# A minibinder at the surface of thioredoxin

The target is thioredoxin from Mycenaceae.

Target sequence: MSMPVEVHSIQEWNNIVEASRAAGKTIVVDFHAEWCGPCKVIAPRFNQLASQNPQVQFLRVDVDEQSQIAEAFHITAMPTFFAIKDQSVVGTLRGADPKALAHLVRQHAGPNPPVAPSALNDKENSQPAVSYL

Starting binder sequence: SDEEIERYFEELVEFLRELLRVFLEDLEEILRRAGERSEEEVIEAIRALIEQYREAVEMILGSNQDLIEAYIEYVRRRQ

Backbone model:
Amino acid sequence: MSMPVEVHSIQEWNNIVEASRAAGKTIVVDFHAEWCGPCKVIAPRFNQLASQNPQVQFLRVDVDEQSQIAEAFHITAMPTFFAIKDQSVVGTLRGADPKALAHLVRQHAGPNPPVAPSALNDKENSQPAVSYL
Amino acid sequence: SDEEIERYFEELVEFLRELLRVFLEDLEEILRRAGERSEEEVIEAIRALIEQYREAVEMILGSNQDLIEAYIEYVRRRQ
């Protein structure tokens, strides 16, 4: 079932980013904190979007628990959302705006599950991810 | 369309209502725990909370300025 995944380590982040690239999935990540009220208010919408878009990998990153990841993305406001495709940031949204969040997801989700042709599954660059540590 | 303007505006209002509700809950929690902190710590926590929600509201209003204007025009047409 398509639910957001809370990232608990840099290794987990790297593994998910590579798996999503290999599957041709866009990632949408929510940078949040427990002290952030607006983060709490938009979280149900983020979860709803995840259930509606199984072709997208939804991630959540707590900026206090994963400070290295948050620093790499230069998080200056919360919540902040990124859309990541093929290891590149393709969209950014700062702030708890549910209409803008739905648009970010719609713009990058794609109409069907990605096809994984052999060229996209080539092992040459299966390890590194561009937008993180 | 007028139906879309009305629907989006209702969604905007509901989201703002939820922001206010959570703001008040967070404020009540700070005050509930006030005895555990100095006066300066409580005041700073309240200031930080207000700033967090002020920024959130300003971003939402800025992103929805055209919708708000369209809704006002829609209401005026139906008077």
């Amino acid at each position: 079932m398509s639910m957001p995944v809370e990232v608990h380590s840099i290794q987990e982040w790297n593994n998910i980013v590579e798996a999503s690239r290999a599957a041709g999935k866009t990632i949408v990540v929510d940078f949040h904190a427990e002290w952030c009220g607006p983060c709490k208010v938009i979280a149900p919408r983020f979860n709803q979007l995840a259930s509606q878009n199984p072709q997208v990998q939804f991630l959540r990153v707590d900026v206090d628990e994963q400070s290295q990841i948050a620093e790499a993305f230069h998080i200056t406001a919360m919540p902040t959302f990124f859309a990541i495709k093929d290891q590149s940031v393709v969209g950014t949204l700062r702030g708890a705006d549910p209409k803008a969040l739905a648009h970010l997801v719609r713009q990058h989700a794609g109409p069907n599950p990605p096809v994984a042709p052999s060229a996209l599954n080539d092992k040459e660059n299966s390890q590194p991810a561009v937008s993180y540590l | 369309s007028d139906e879309e303007i009305e629907r989006y505006f209702e969604e905007l209002v509901e989201f703002l209502r939820e922001l206010l509700r959570v703001f008040l809950e967070d404020l009540e929690e700070i005050l509930r725990r006030a005895g555990e902190r100095s006066e300066e710590e409580v005041i700073e926590a309240i200031r930080a909370l207000i700033e967090q929600y002020r920024e959130a509201v300003e971003m939402i209003l800025g992103s929805n300025q055209d919708l708000i204007e369209a809704y006002i025009e829609y209401v005026r047409r139906r008077q």

All structures here are computer models, and every effect on binding is predicted from them rather than measured.

## Helix 2 along the target surface

The first variant carries Y53L in binder helix 2, and the model says it weakens the interface. Y53 rests against target G37 and P38, whereas with leucine the binder cannot be placed reliably. The broad ring may cover this patch better than a smaller, branched side chain. The starting design remains the parent sequence, the best so far and the basis for the next variant.

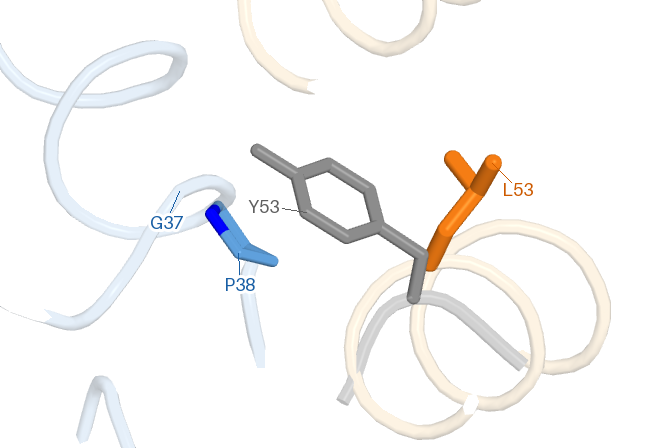
Y53L beside target G37 and P38, with the old side chain in gray, the new one in orange and target residues in blue. The close-ups each come from a single predicted structure, whose polar contacts are dashed; the description keeps to bonds found in a majority of the models.

The N64S substitution, further along helix 2, seems to do nothing to predicted binding. N64 only grazes target D97 and K99, and serine makes no lasting contact, so there is probably little to lose. The parent sequence keeps N64.

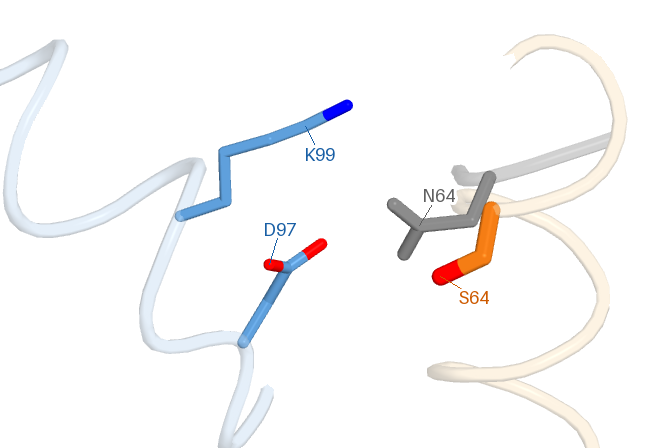
N64S with target D97 and K99.

Predicted binding after I60L, also in helix 2, is greatly improved. Isoleucine lies against target A96, while leucine lies against D97, and binder Y8 gains a contact with target K99. The two side chains are isomers, so shape is the likely cause: moving the branch away from the backbone may let the binder settle better on this loop. L60 enters the parent sequence.

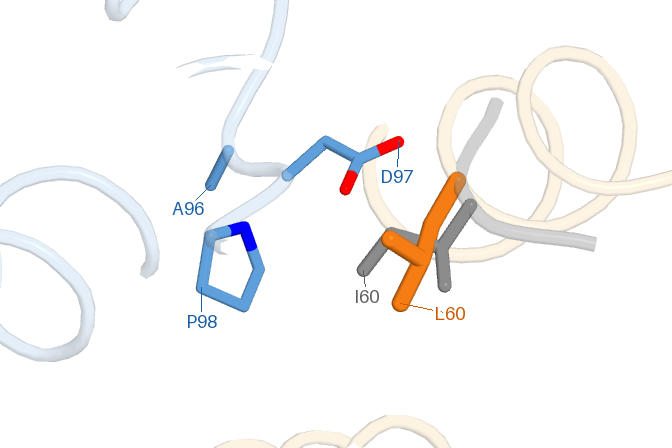
I60L with target A96, D97 and P98.

For binding to the target, S63R is predicted to be beneficial. Serine, a helical turn beyond binder L60, hardly reaches target D97. Arginine forms a salt bridge with it, leans on target L93 and hydrogen-bonds to the backbone of target R94. Its length and positive charge appear to suit this site, and R63 is carried forward.

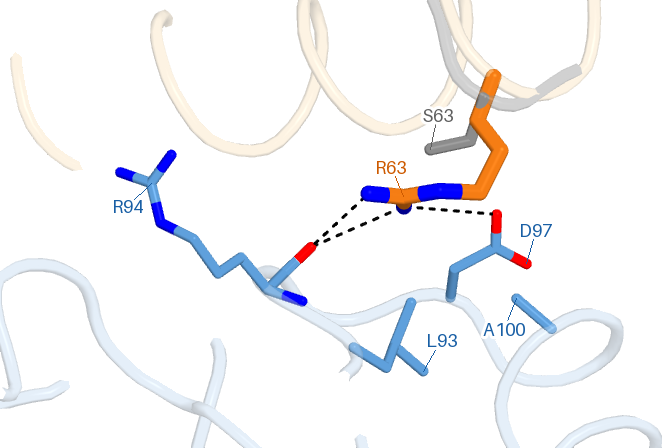
S63R with target L93, R94, D97 and A100.

Together, Q52A and N64Q in helix 2 render the modelled binder far less sticky toward the target. Q52 hydrogen-bonds to the backbone of target W35 and G37 and touches C36 and P38, all of which alanine gives up. Q64 keeps the hydrogen bond that N64 now makes to target D97. Elsewhere, binder R63 leaves target L93, while binder E11 and V22 gain contacts with target K99 and G37, respectively. Shortening residue 52 is the likelier cause, though the pair does not isolate it. Neither substitution is kept.

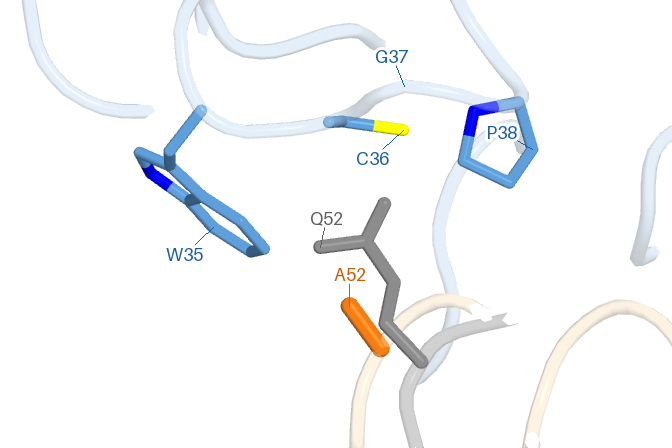
Q52A with target W35, C36, G37 and P38.

## Helix 1 and the periphery

According to the structural model, D26E in helix 1 leaves binding essentially unaffected. Both acids form a salt bridge with target K40, so the extra length apparently adds nothing. The parent sequence retains D26.

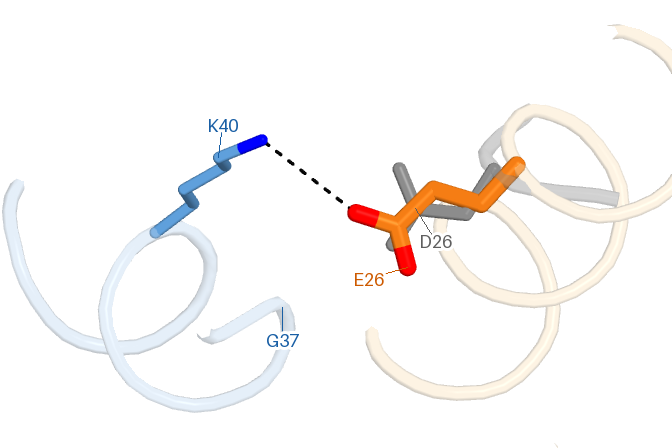
D26E with target G37 and K40.

The model says F15Y, in the same helix, greatly weakens the interface. F15 sits among target V41, I42, A96 and P98. Tyrosine keeps V41 and P98 and hydrogen-bonds to the backbone of A96, but loses I42. Binder M59 shifts from target R94 toward A96 and D97, and binder Y8 and R63 lose target K99 and L93, respectively. Fitting a hydroxyl into this nonpolar patch plausibly disturbs the wider interface. F15 stays.

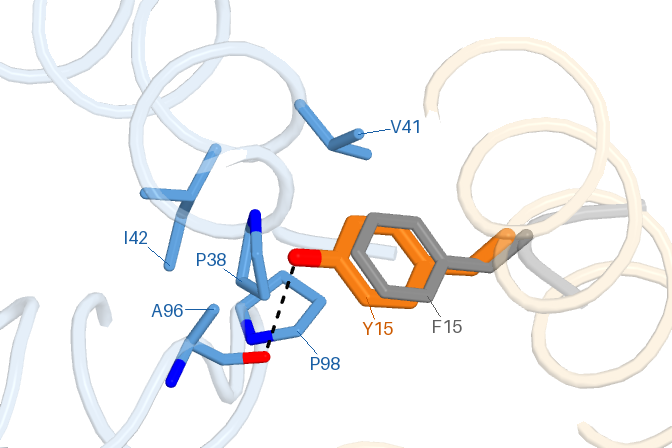
F15Y with target P38, V41, I42, A96 and P98, the old binder superimposed on the new pose.

The E44R substitution in helix 2 seems to make no difference to the prediction. Neither side chain holds a contact with the target, which probably explains why a charge reversal is tolerated. It is not adopted.

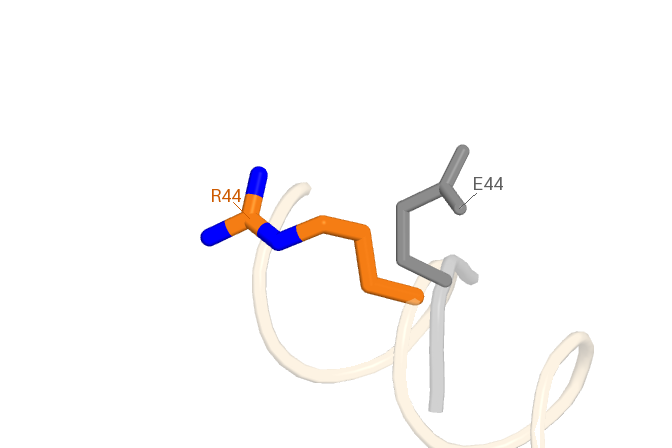
E44R, with no target residue near enough to draw.

## Facing the loops at target W35 and D97

Computed binding after Q52F and R63G together is sharply reduced. Phenylalanine touches target W35, C36 and P38 but cannot make glutamine's hydrogen bonds. Glycine loses arginine's hold on target L93 and R94, scarcely meets D97, and generally destabilizes helices. Binder V22 picks up target G37. Either substitution could contribute to the loss, and both are dropped.

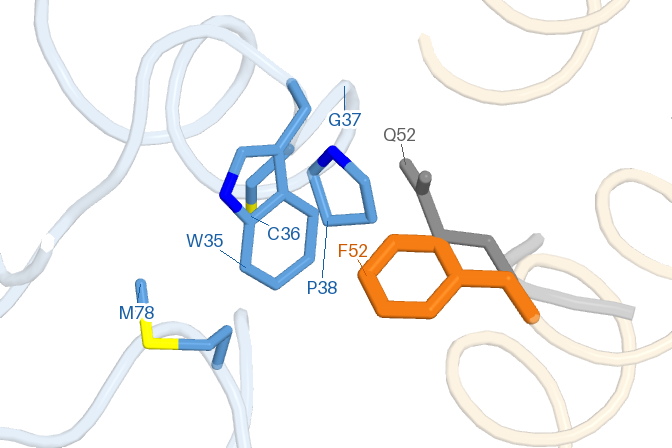
Q52F with target W35, C36, G37, P38 and M78.

For binding to the target, the pair L60I and R63A is expected to be strongly detrimental. Isoleucine touches target A96 as well as D97. Alanine only brushes D97, without arginine's salt bridge or its contacts with target L93 and R94. Binder V22 again reaches target G37. The result fits the earlier single substitutions at these positions, though the share of each is unknown. The parent sequence keeps L60 and R63.

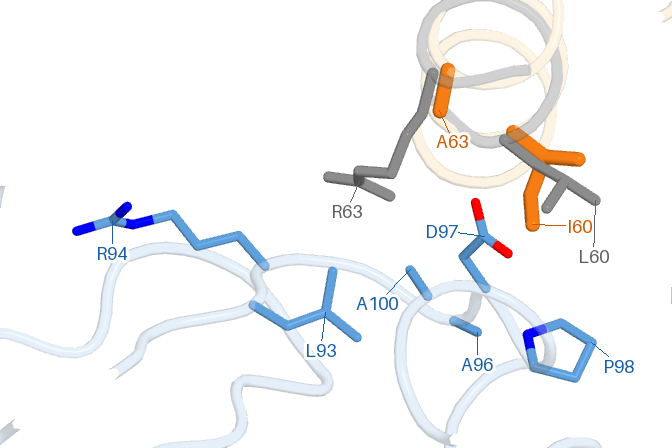
L60I and R63A with target L93, R94, A96, D97, P98 and A100.

V22S in helix 1 and Q52M in helix 2 together render the binder stickier in the model. Methionine trades glutamine's hydrogen bonds for packing across target W35, C36 and P38. Serine only skims target G37 and V41, where valine rested on V41. Target R45 also joins the interface, touching binder F15 and forming a salt bridge with binder E18. A flexible nonpolar residue at 52 may suit the target's rings, or a smaller residue at 22 may let helix 1 adjust, but neither can be credited alone. Both enter the parent sequence.

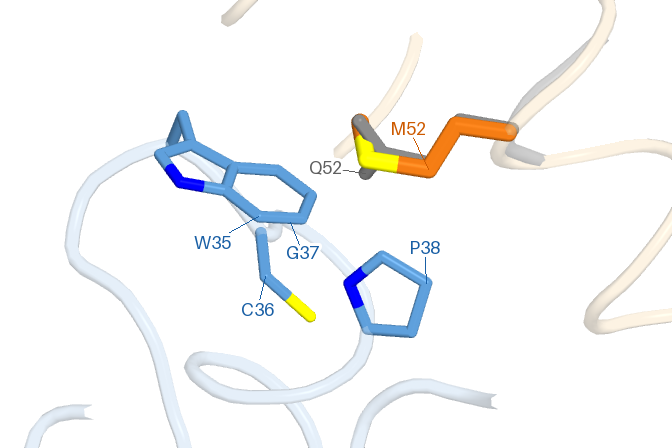
Q52M with target W35, C36, G37 and P38.

## Around the target's charged side chains

According to the structural model, Y8E in helix 1 leaves binding about the same. Glutamate lies along target K99, as tyrosine does, and adds a salt bridge. An exposed ion pair may gain little because water already solvates both charges well. Y8 is retained.

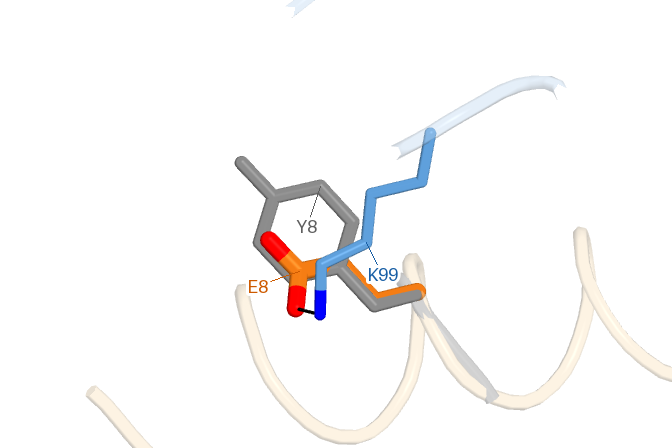
Y8E with target K99.

The model says L60V weakens the interface. Both residues touch target D97, so the contacts do not explain the loss. Valine, like isoleucine, branches next to the backbone, which suggests that leucine's shape or greater helix propensity is what matters. L60 stays.

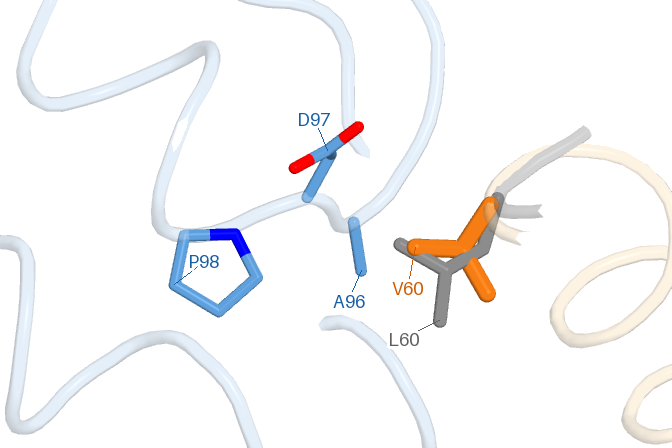
L60V with target A96, D97 and P98.

The D26E substitution, now made in the updated parent sequence, seems to leave predicted binding unchanged. This time glutamate loses the salt bridge to target K40 and only grazes target G37, suggesting that the bridge contributes little. D26 remains.

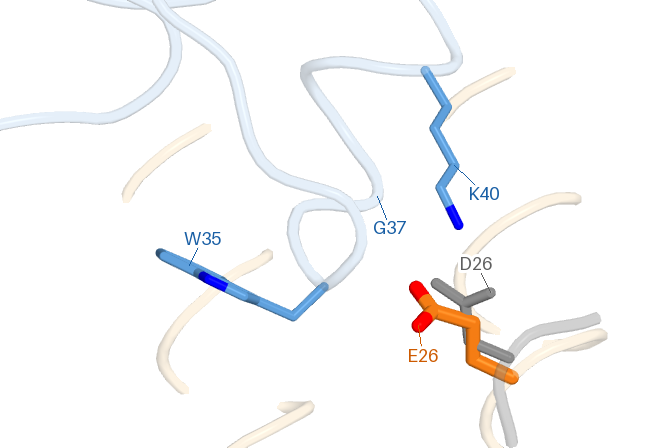
D26E with target W35, G37 and K40.

## The patch around target V41

Predicted binding after L19Y in helix 1 is much reduced. Leucine sits on target P38 and V41. Tyrosine keeps both and extends to target A96, hydrogen-bonding to its backbone. No lost contact accounts for the result, but the larger, more polar side chain may crowd the site. The parent sequence keeps L19.

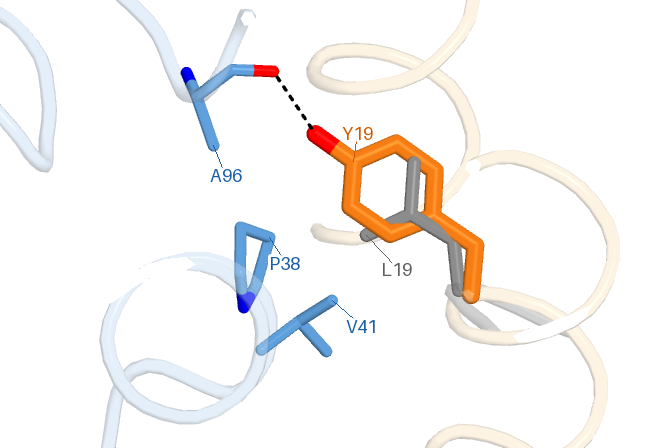
L19Y with target P38, V41 and A96.

For binding to the target, F15D is computed to be severely detrimental. F15 now contacts target V41, I42, R45, A96 and P98, whereas the aspartate variant has no dependable bound arrangement. Replacing the ring with a short, charged group probably removes packing and makes burial costly. The substitution is discarded.

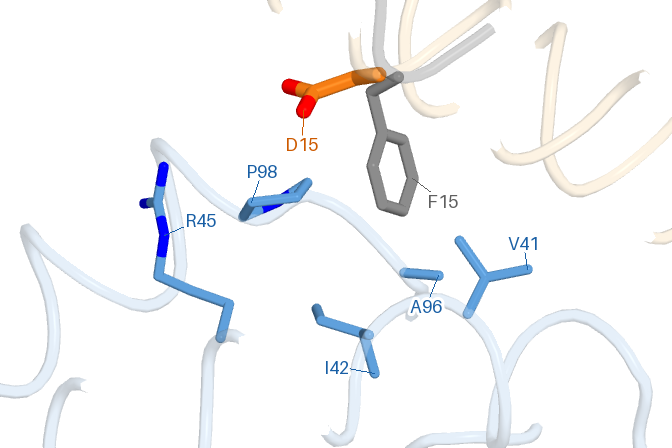
F15D with target V41, I42, R45, A96 and P98.

## The contact face of helix 2

In the model, M52I renders the binder no more or less sticky. Isoleucine loses target C36 but still covers W35 and P38, so nonpolar contact with those rings may be sufficient. M52 is retained.

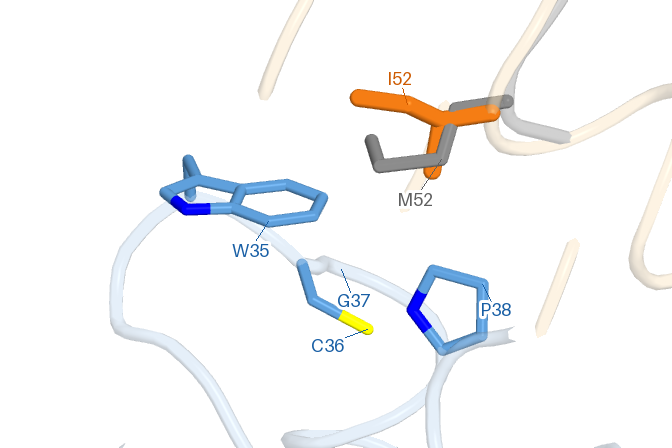
M52I with target W35, C36, G37 and P38.

According to the structural model, N64R has no appreciable effect on binding. The hydrogen bond to target D97 becomes a salt bridge, while binder F15 loses target I42 and binder D26 loses target K40. These changes may cancel, or another positive charge may add little beside binder R63. N64 stays.

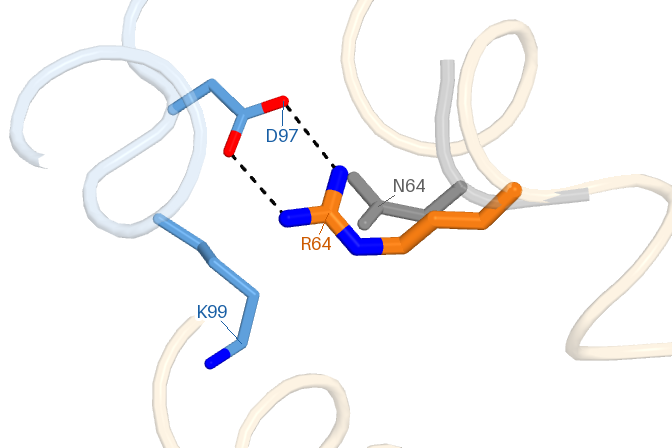
N64R with target D97 and K99.

The model says M59R leaves the strength of the interface intact. Methionine spans target A77, R94 and G95, while arginine touches only R94, so the wider coverage appears dispensable. The parent sequence keeps M59.

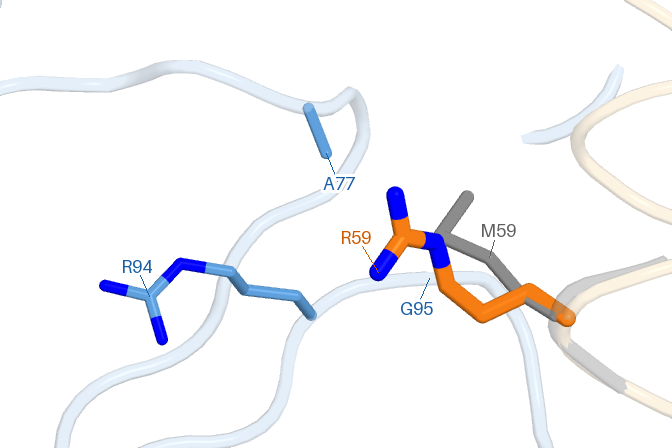
M59R with target A77, R94 and G95.

## The interface as a whole

The best design of the series carries V22S, Q52M, I60L and S63R. It is predicted to bind far better than the starting design, and its interface is modelled with confidence.

Final binder sequence: SDEEIERYFEELVEFLRELLRSFLEDLEEILRRAGERSEEEVIEAIRALIEMYREAVEMLLGRNQDLIEAYIEYVRRRQ

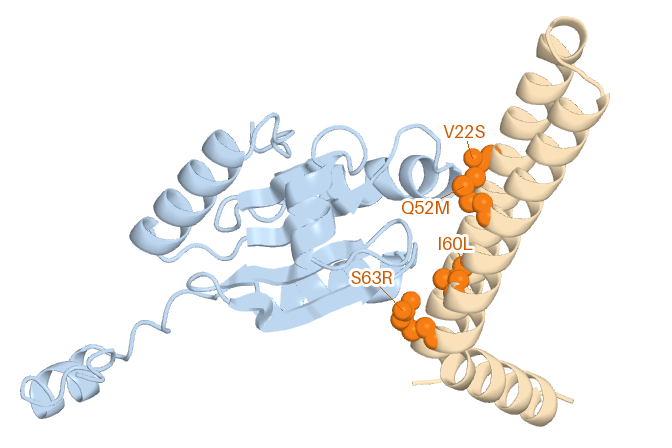
The final complex, with the target in pale blue, the binder in pale orange and side chains that differ from the start as orange spheres.

The predictions favor a binder that covers the target's nonpolar surface around P38, V41, I42, A96 and P98. Binder helix 1 does this with phenylalanine at 15 and leucine at 19. On helix 2, tyrosine is preferred to leucine at 53, and leucine to isoleucine or valine at 60. Methionine and isoleucine serve about equally at 52, against target W35 and P38, although both are seen only alongside binder S22. The clearest polar preference is for a long, positive arginine at 63, reaching target D97 and the backbone of R94.

Binder positions 8, 26, 44, 59 and 64 tolerate the single substitutions tried, and new salt bridges from 8 or 64 bring no predicted gain. The models disfavor aspartate at 15, and tyrosine at 15 or 19 even though it adds a hydrogen bond. They also disfavor very small residues at 52 and 63, though the evidence for alanine and glycine comes only from paired substitutions. At the center of this interface, the predictions reward well-fitted nonpolar side chains over added polar groups.